Designing a minibinder against a bacterial glutathione peroxidase

A protein surface that mixes hydrophobic side chains, charged groups and exposed backbone poses a problem of balance. A binder gains by covering the nonpolar parts, but it must compensate any polar group from which it strips water. The site considered here, on a glutathione peroxidase from Phyllobacteriaceae, was such a surface, built largely from loops with contributions from strand and helix.

Target sequence: MTLPDRMSIDERSPFYNAEALERGVGILFNGKERQDVSEYCVSEGWIRVATPKSKDRYGQPLTIKLKGEVKPFVKEYAAHRVNITG

Starting binder, 91 residues: GEEEEEEEEESEEEEEYLQELYLQEQRKIVRRLFDKVLKKYGPSPKFLALYRAFKNGPMNYLTLAYLIRRLRRILEELEKKEKKKKKKKKQ

Predicted complex (target, then binder):
């Protein structure tokens, strides 16, 4: 399975993709894995990272956009293969 | 000036530390949700498999945030099923 070019954790975003998130997603940014990514775009070359220390005027964690080389990958997180309701 | 450079270096180290604490707090939330499902609905092979996947899974924001949402949805669905069972028994 190939990961989408752009993906966001935000349910309101048109780039939200539950199917990809279920597989487990890791993000390499400039060759280093980042743990704080909330959105990425490979073709445009950026990630958004959550800044838990700072909040916007609505009380939500601020995100900042960092430009660079983005390589998403599947971490083979087995949770997507578990059906608790079945 | 020079104070800004020193503050940025200390702030970066502090920020990395605070990010790690934030992720650890999200992991604690996930564990509490697992415990709540187990306590209310008991262990099942599928639930235990999900718990094992969590213990071995990546600790990053995308994964933890998704798992929190998934567990909350599971709790909501199970609670709705219990309400339906109680209504049928009262009829």
């Amino acid at each position: 399975m190939t990961l989408p070019d752009r993906m966001s954790i935000d349910e309101r975003s048109p780039f939200y993709n539950a199917e990809a998130l279920e597989r487990g997603v890791g993000i390499l940014f400039n060759g280093k894995e980042r743990q704080d990514v909330s959105e990425y775009c490979v073709s445009e070359g950026w990630i958004r990272v959550a800044t838990p220390k700072s909040k916007d005027r609505y009380g939500q964690p601020l995100t900042i956009k960092l430009k660079g080389e983005v390589k998403p990958f599947v971490k083979e997180y087995a949770a997507h293969r578990v059906n608790i309701t079945g | 000036g020079e104070e800004e450079e020193e503050e940025e270096e200390e702030s970066e180290e502090e920020e990395e530390y605070l990010q790690e604490l934030y992720l650890q707090e999200q992991r604690k939330i996930v564990r509490r949700l697992f415990d709540k499902v187990l306590k209310k609905y008991g262990p099942s092979p599928k639930f235990l498999a999900l718990y094992r996947a969590f213990k071995n899974g990546p600790m990053n924001y995308l994964t933890l945030a998704y798992l929190i949402r998934r567990l909350r949805r599971i709790l909501e669905e199970l609670e709705k099923k219990e309400k339906k069972k109680k209504k049928k028994k009262k009829q």

In the starting model, the binder's helix 1 lay against target D36, P52 and K53, and helix 2 touched target V82 and I84. The following loop passed target V25, Q35 and K75. On helix 3, binder Y61 made a main-chain hydrogen bond with target Q35, L62 sat among target I9, L21, V25 and I27, and R69 paired with target E11.

All structures and effects on binding were computed, not measured, and reflect how a structure prediction model judged each interface. Each variant was made from, and compared with, the best design so far, called the parent. Mutations always refer to the binder.

(1) F54→Y, in helix 2, was predicted to be tolerated, ranking about level with the parent. Neither ring made a lasting contact with the target, so the added hydroxyl had no evident partner there. Although the binder shifted position, the starting design remained the parent.

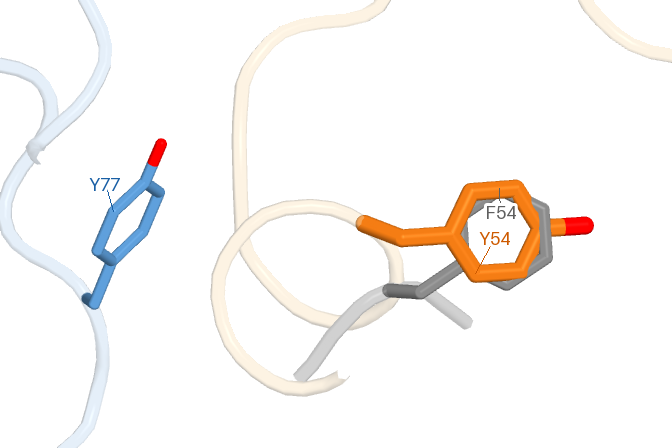
F54→Y is shown with target Y77, with the old side chain gray, the new one orange and target residues blue. Here and below, any dashes link polar atoms that lie close in one sampled model; the text counts only contacts that most of the models share.

(2) P58→E, in the loop before helix 3, ranked far higher. Proline had rested against target K75, whereas glutamate only grazed target Q35, K75 and Y77. The binder shifted, however, bringing its Y61 against target I9 and letting its T63 hydrogen-bond to the backbone of target L21. Proline restricts the main chain, so its removal may have allowed helix 3 to settle better. This variant became the parent.

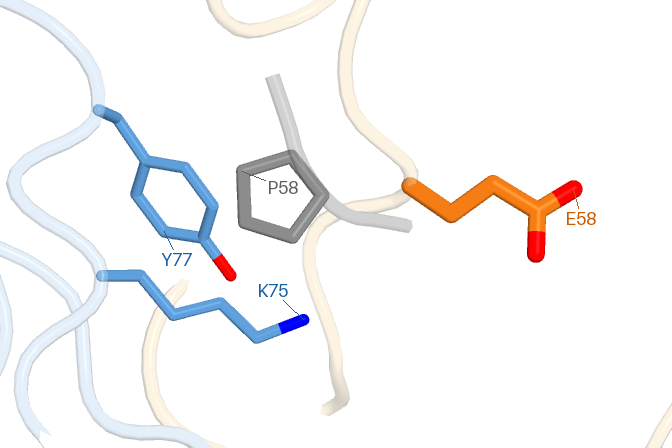
P58→E is shown with target K75 and Y77.

(3) L62→F and R73→Y, both in helix 3, were together predicted to destabilize the complex. Phenylalanine reached target M7, I9, E39 and Y40 but gave up leucine's contact with target I27, and binder T63 lost its hydrogen bond. Tyrosine offered nothing in place of arginine's salt bridge to target E11. Either an oversized ring or the missing charge pair could have been responsible, and neither mutation was kept.

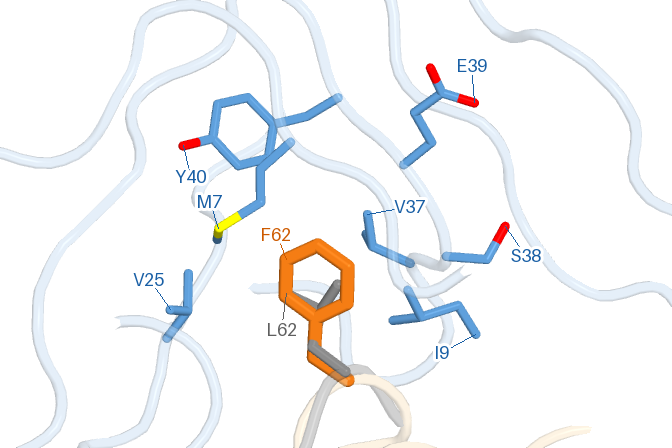
L62→F is shown among target M7, I9, V25, V37, S38, E39 and Y40.

(4) With Q19→I in helix 1, the modelled interface deteriorated. Glutamine had hydrogen-bonded to target D36 and the backbone of target A50. Isoleucine touched target D36 and P52, but a hydrocarbon side chain cannot supply such bonds, which probably explains the decline. The bond from binder T63 also disappeared, and the parent was retained.

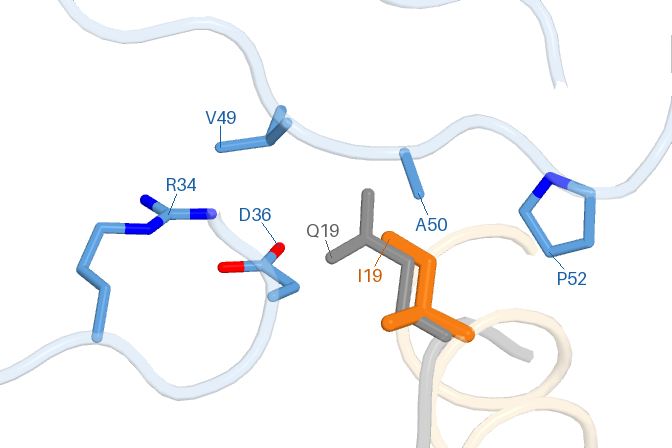
Q19→I is shown with target R34, D36, A50 and P52.

(5) M59→D, in the loop, ranked far lower and was discarded. Methionine had lain against target Y77, whereas the variant could not be placed on the target with confidence. A short carboxylate is plausibly a poor substitute for a flexible nonpolar chain beside an aromatic ring, but no reliable structure was available to support this.

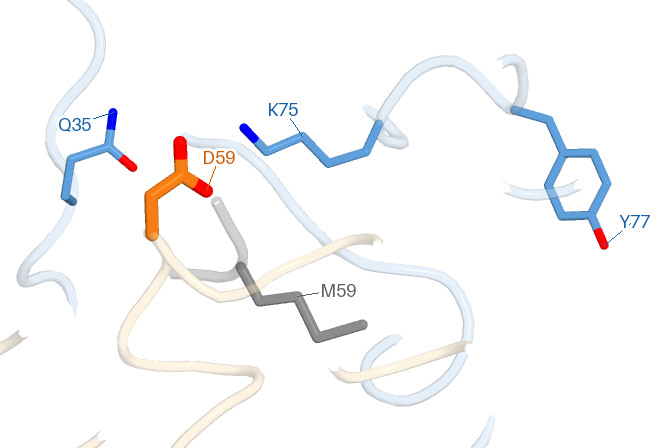
M59→D is shown with target Q35, K75 and Y77.

(6) R70→L, in helix 3, left the ranking essentially unchanged. Arginine had only brushed target E22, and leucine made no persistent contact, suggesting a peripheral position. Binder K46 gained a salt bridge to target E22 without evident net benefit, and the mutation was not adopted.

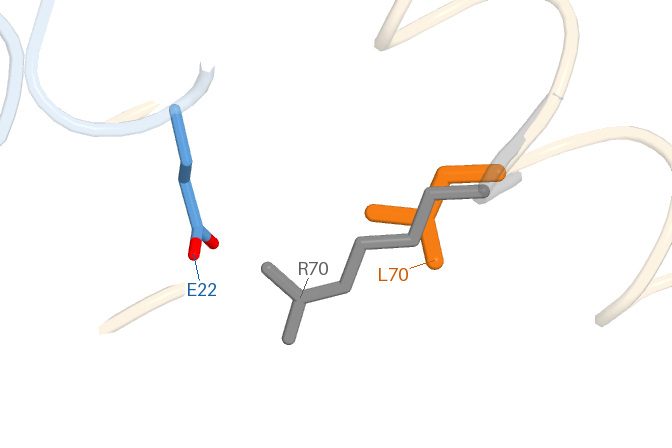
R70→L is shown with target E22.

(7) Y22→L, in helix 1, was predicted to stabilize the complex. Tyrosine had contacted target P52 and P61, while the smaller leucine fitted against target D36, A50 and P52. Binder E15 and E16 gained salt bridges to target R34 and K32, respectively, and binder L18 moved from target K53 to P52. The compact side chain may have seated the whole helix more closely. This variant became the parent.

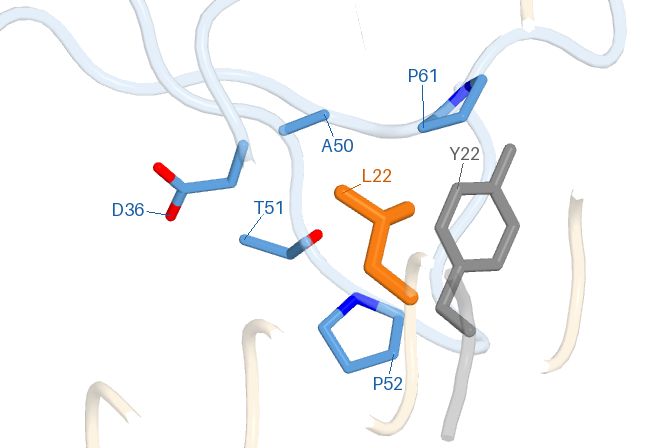
Y22→L is shown with target D36, A50, P52 and P61.

(8) L22→M in helix 1, combined with K46→L in helix 2, was expected to give a much weaker binder. Methionine touched the same target residues as leucine, and the new L46 reached target A78. Yet helix 1 lost the links from binder E16, Q19 and L21 to target K32, Q35 and P52, respectively. This suggested a disturbed helix, although neither mutation could be blamed alone. Both were dropped.

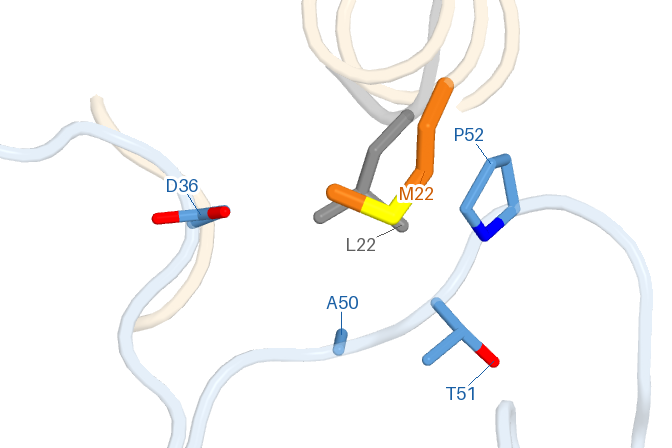
L22→M is shown with target D36, A50, T51 and P52.

(9) Q19→D, in helix 1, was predicted to be severely damaging. In this parent, glutamine had hydrogen-bonded to the backbone of target Q35 while lying against target D36. Aspartate lost that bond and placed a negative charge beside D36, making repulsion a likely cause. Binder E16, L23 and E25 also lost contacts, and glutamine was retained.

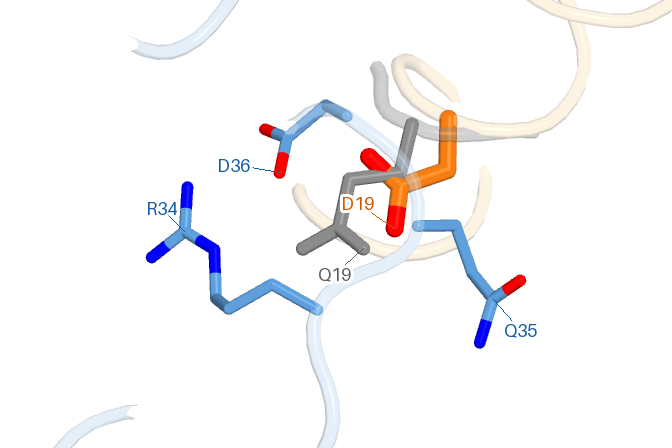
Q19→D is shown with target R34, Q35 and D36.

(10) The helix 1 pair L18→M and E25→R ranked lower. Methionine kept leucine's contact with target P52 and added target K53. Arginine, however, scarcely reached P52 and lacked glutamate's hydrogen bond to the K53 backbone. On helix 3, binder Y61, L62 and T63 lost contacts as well, so the cost may have been spread across the interface. The parent stood.

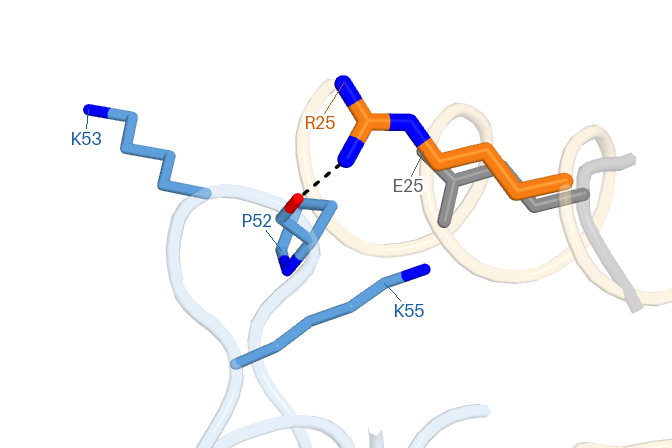
E25→R is shown with target P52, K53 and K55.

(11) With K46→R in helix 2 and R70→A in helix 3, the modelled interface improved. Lysine had made no regular target contact, and arginine merely skimmed target H80. Position 70 had no lasting partner before or after. Binder Y66 gained a hydrogen bond to target E22, but the mutated residues' own contacts did not explain the gain. Both mutations were carried into the new parent, their separate contributions unknown.

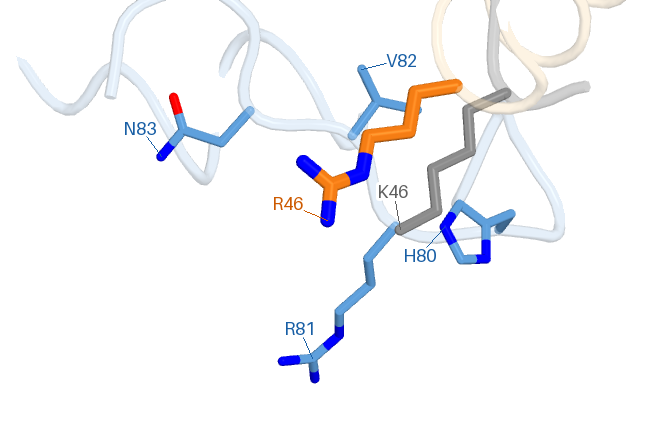
K46→R is shown with target H80, R81, V82 and N83.

(12) E25→Q in helix 1 and A65→R in helix 3 were jointly predicted to destabilize the complex. Glutamine stayed against target P52 and hydrogen-bonded to its backbone, but forfeited glutamate's salt bridge to target K55. Arginine touched target I9, as alanine had, while binder L50 and T63 lost interactions with target E22 and L21. Lost charge and added bulk were both plausible causes, and the pair was rejected.

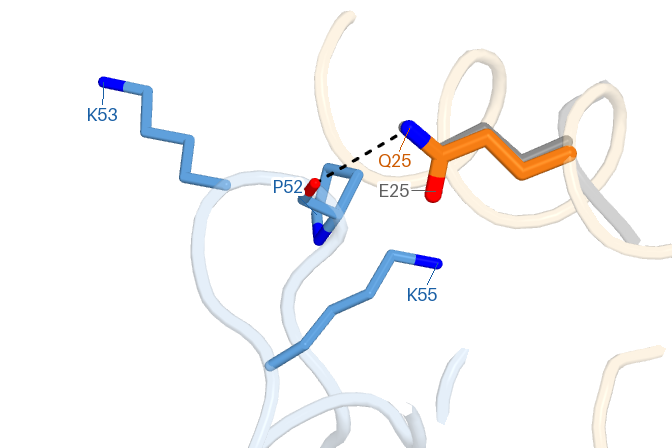
E25→Q is shown with target P52, K53 and K55.

(13) F47→V, in helix 2, ranked about the same as the parent. Neither side chain engaged the target consistently, which may be why a smaller hydrophobic residue made little difference. The parent kept its phenylalanine.

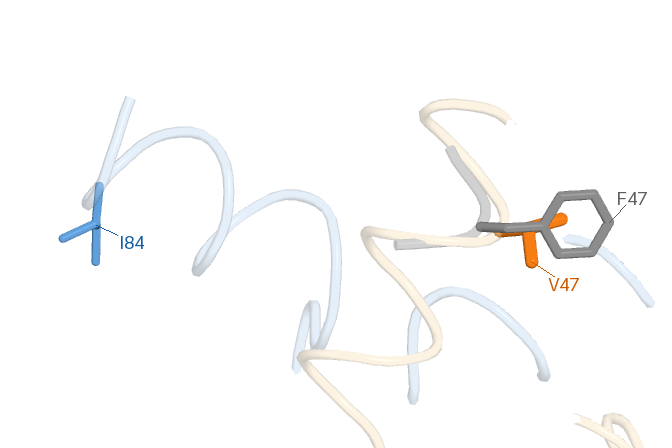
F47→V is shown with target I84.

(14) L62→K and T63→D, near the start of helix 3, ranked far lower and were discarded. Leucine had occupied the largely nonpolar patch formed by target L21, V25, I27, V37 and S38. Threonine had bonded to the backbone of target L21 and touched target Y77. No reliable binding arrangement emerged for the variant. The cost of burying charged groups is a reasonable explanation, but it could not be divided between the mutations.

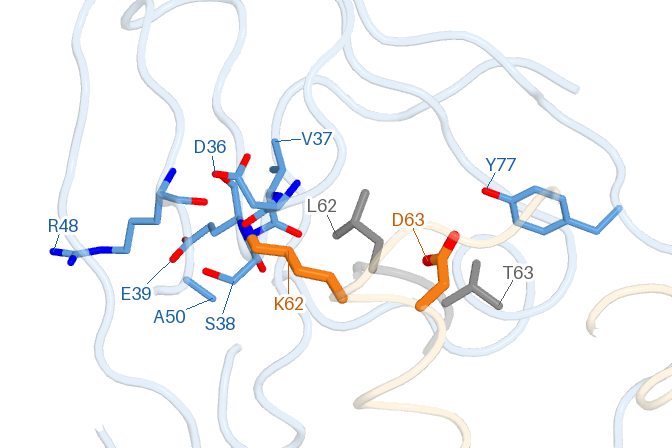
L62→K and T63→D are laid onto the parent's pose, with target D36, V37, S38, E39, R48, A50 and Y77.

(15) The variant carrying Y66→F and E76→R in helix 3 was expected to be a weaker binder. Phenylalanine preserved contact with target A18, L21 and E22 and added target I84, but had no hydroxyl to bond with E22. Neither residue at position 76 engaged the target steadily. Binder E12, L50 and T63 also lost interactions, so the missing hydroxyl was only one possible cause. The parent was retained.

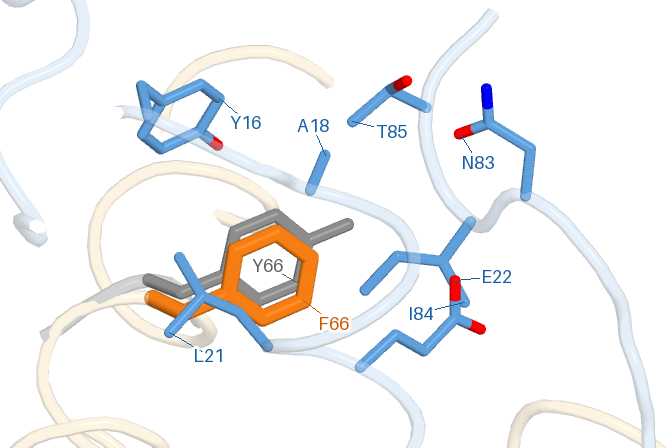
Y66→F is shown with target residues including A18, L21, E22 and I84.

(16) R69→N, in helix 3, was predicted to be tolerated, with no clear change in rank. Asparagine still touched target E11 but lacked arginine's salt bridge to it and its hydrogen bond to target Q60. The bridge from binder E25 to target K55 and the bond from binder Y66 to target E22 also vanished. These polar links thus appeared dispensable here, perhaps because water could replace them. The parent was unchanged.

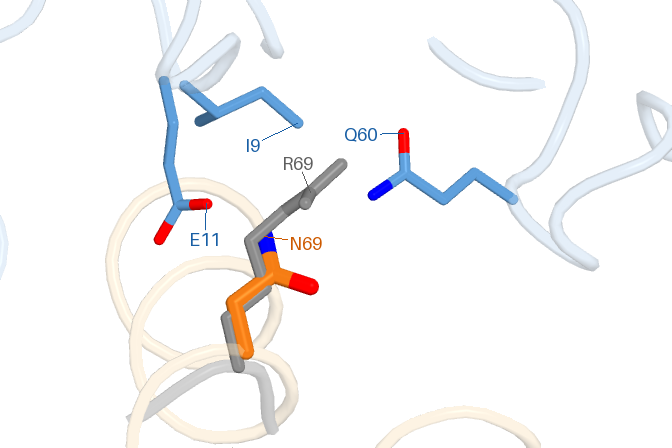
R69→N is shown with target I9, E11 and Q60.

(17) Y61→Q together with A65→S, both in helix 3, was predicted to be highly damaging. Tyrosine had spanned target I9, D36, S38, A50 and P61 while its backbone bonded to that of target Q35, and alanine had also touched I9. The variant's position on the target was uncertain. Loss of nonpolar surface probably contributed, although the pair did not isolate the role of the ring. Neither mutation was kept.

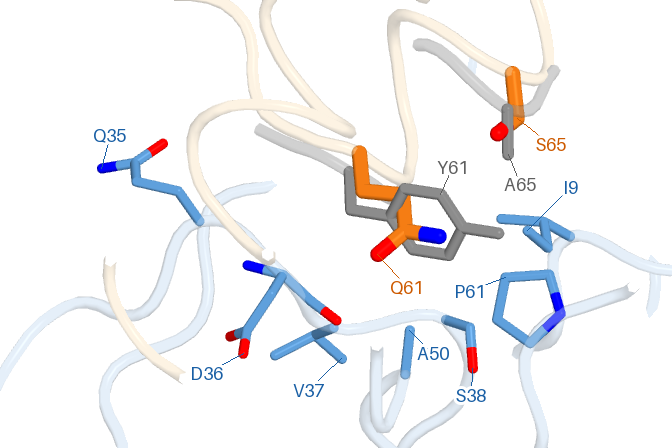
Y61→Q and A65→S are shown with target I9, Q35, D36, S38, A50 and P61.

(18) A65→R, made alone in helix 3, ranked lower and was set aside. Arginine kept alanine's contact with target I9 and added a hydrogen bond to target Q60. However, binder L50, A53 and Y61 parted from target E22, Y77 and I9, respectively, suggesting that the long side chain disturbed the fit. This mutation could therefore have sufficed for the decline in variant 12.

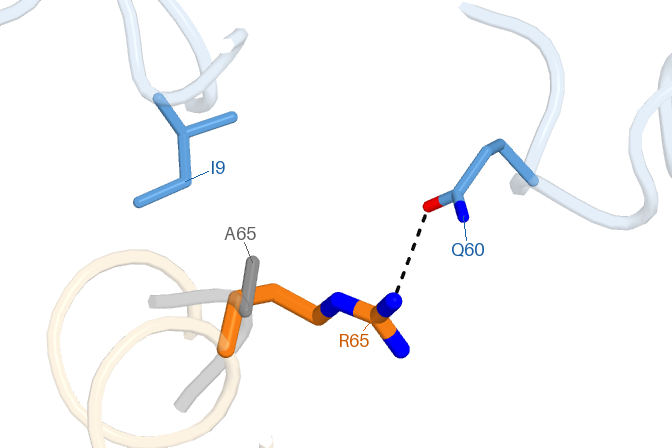
A65→R is shown with target I9 and Q60.

(19) With L23→Q in helix 1, the modelled interface deteriorated sharply. Glutamine maintained leucine's contact with target Q35 and even hydrogen-bonded to it. Elsewhere, binder L62 gained contact with target I9 as binder Y61 lost it, and binder N60 and T63 lost hydrogen bonds to target Y77 and L21. The new bond may have come at the expense of the seating of the loop and helix 3. Leucine was retained.

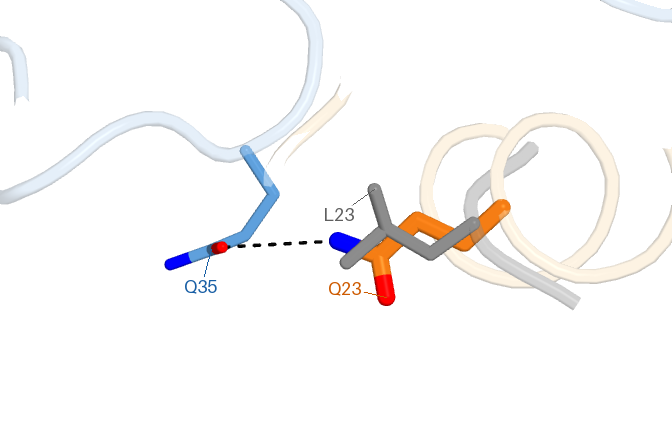
L23→Q is shown with target Q35.

The best design was variant 11, which carried P58→E, Y22→L, K46→R and R70→A. It ranked far higher than the starting design, and its interface was predicted with confidence.

Final sequence: GEEEEEEEEESEEEEEYLQELLLQEQRKIVRRLFDKVLKKYGPSPRFLALYRAFKNGEMNYLTLAYLIRALRRILEELEKKEKKKKKKKKQ

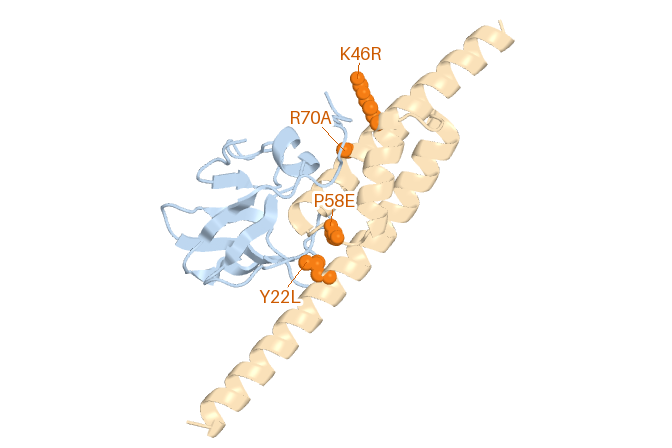
The final complex is shown with the target pale blue, the binder pale orange and the side chains that differ from the start as orange spheres.

For this target, the predictions favored an interface centered on the binder's loop and the start of helix 3. The preferred residues were a nonpolar M59 against target Y77, an aromatic Y61 reaching target I9 and P61, and an aliphatic L62 on target L21, V25, I27 and V37. Beside them, binder T63 bonded to the target backbone and a small A65 lay against target I9. The evidence for positions 61 to 63 came from paired mutations, although the T63 bond also disappeared in many lower-ranked variants. Glutamate in place of proline at binder position 58 gave the largest predicted gain, apparently by changing how the binder sat.

On helix 1, the predictions favored a neutral hydrogen-bonding glutamine at position 19, leucine at 22 against target A50 and P52, and leucine at 23 against target Q35. Binder glutamates paired with target K32 and R34 accompanied this arrangement. Binder positions 47, 54, 69 and 70 tolerated the substitutions tried. The predictions disfavored an acidic or purely nonpolar residue at position 19 beside target D36, charged or polar replacements at the main hydrophobic contacts, and a bulky arginine at position 65, even when a mutation added a hydrogen bond of its own.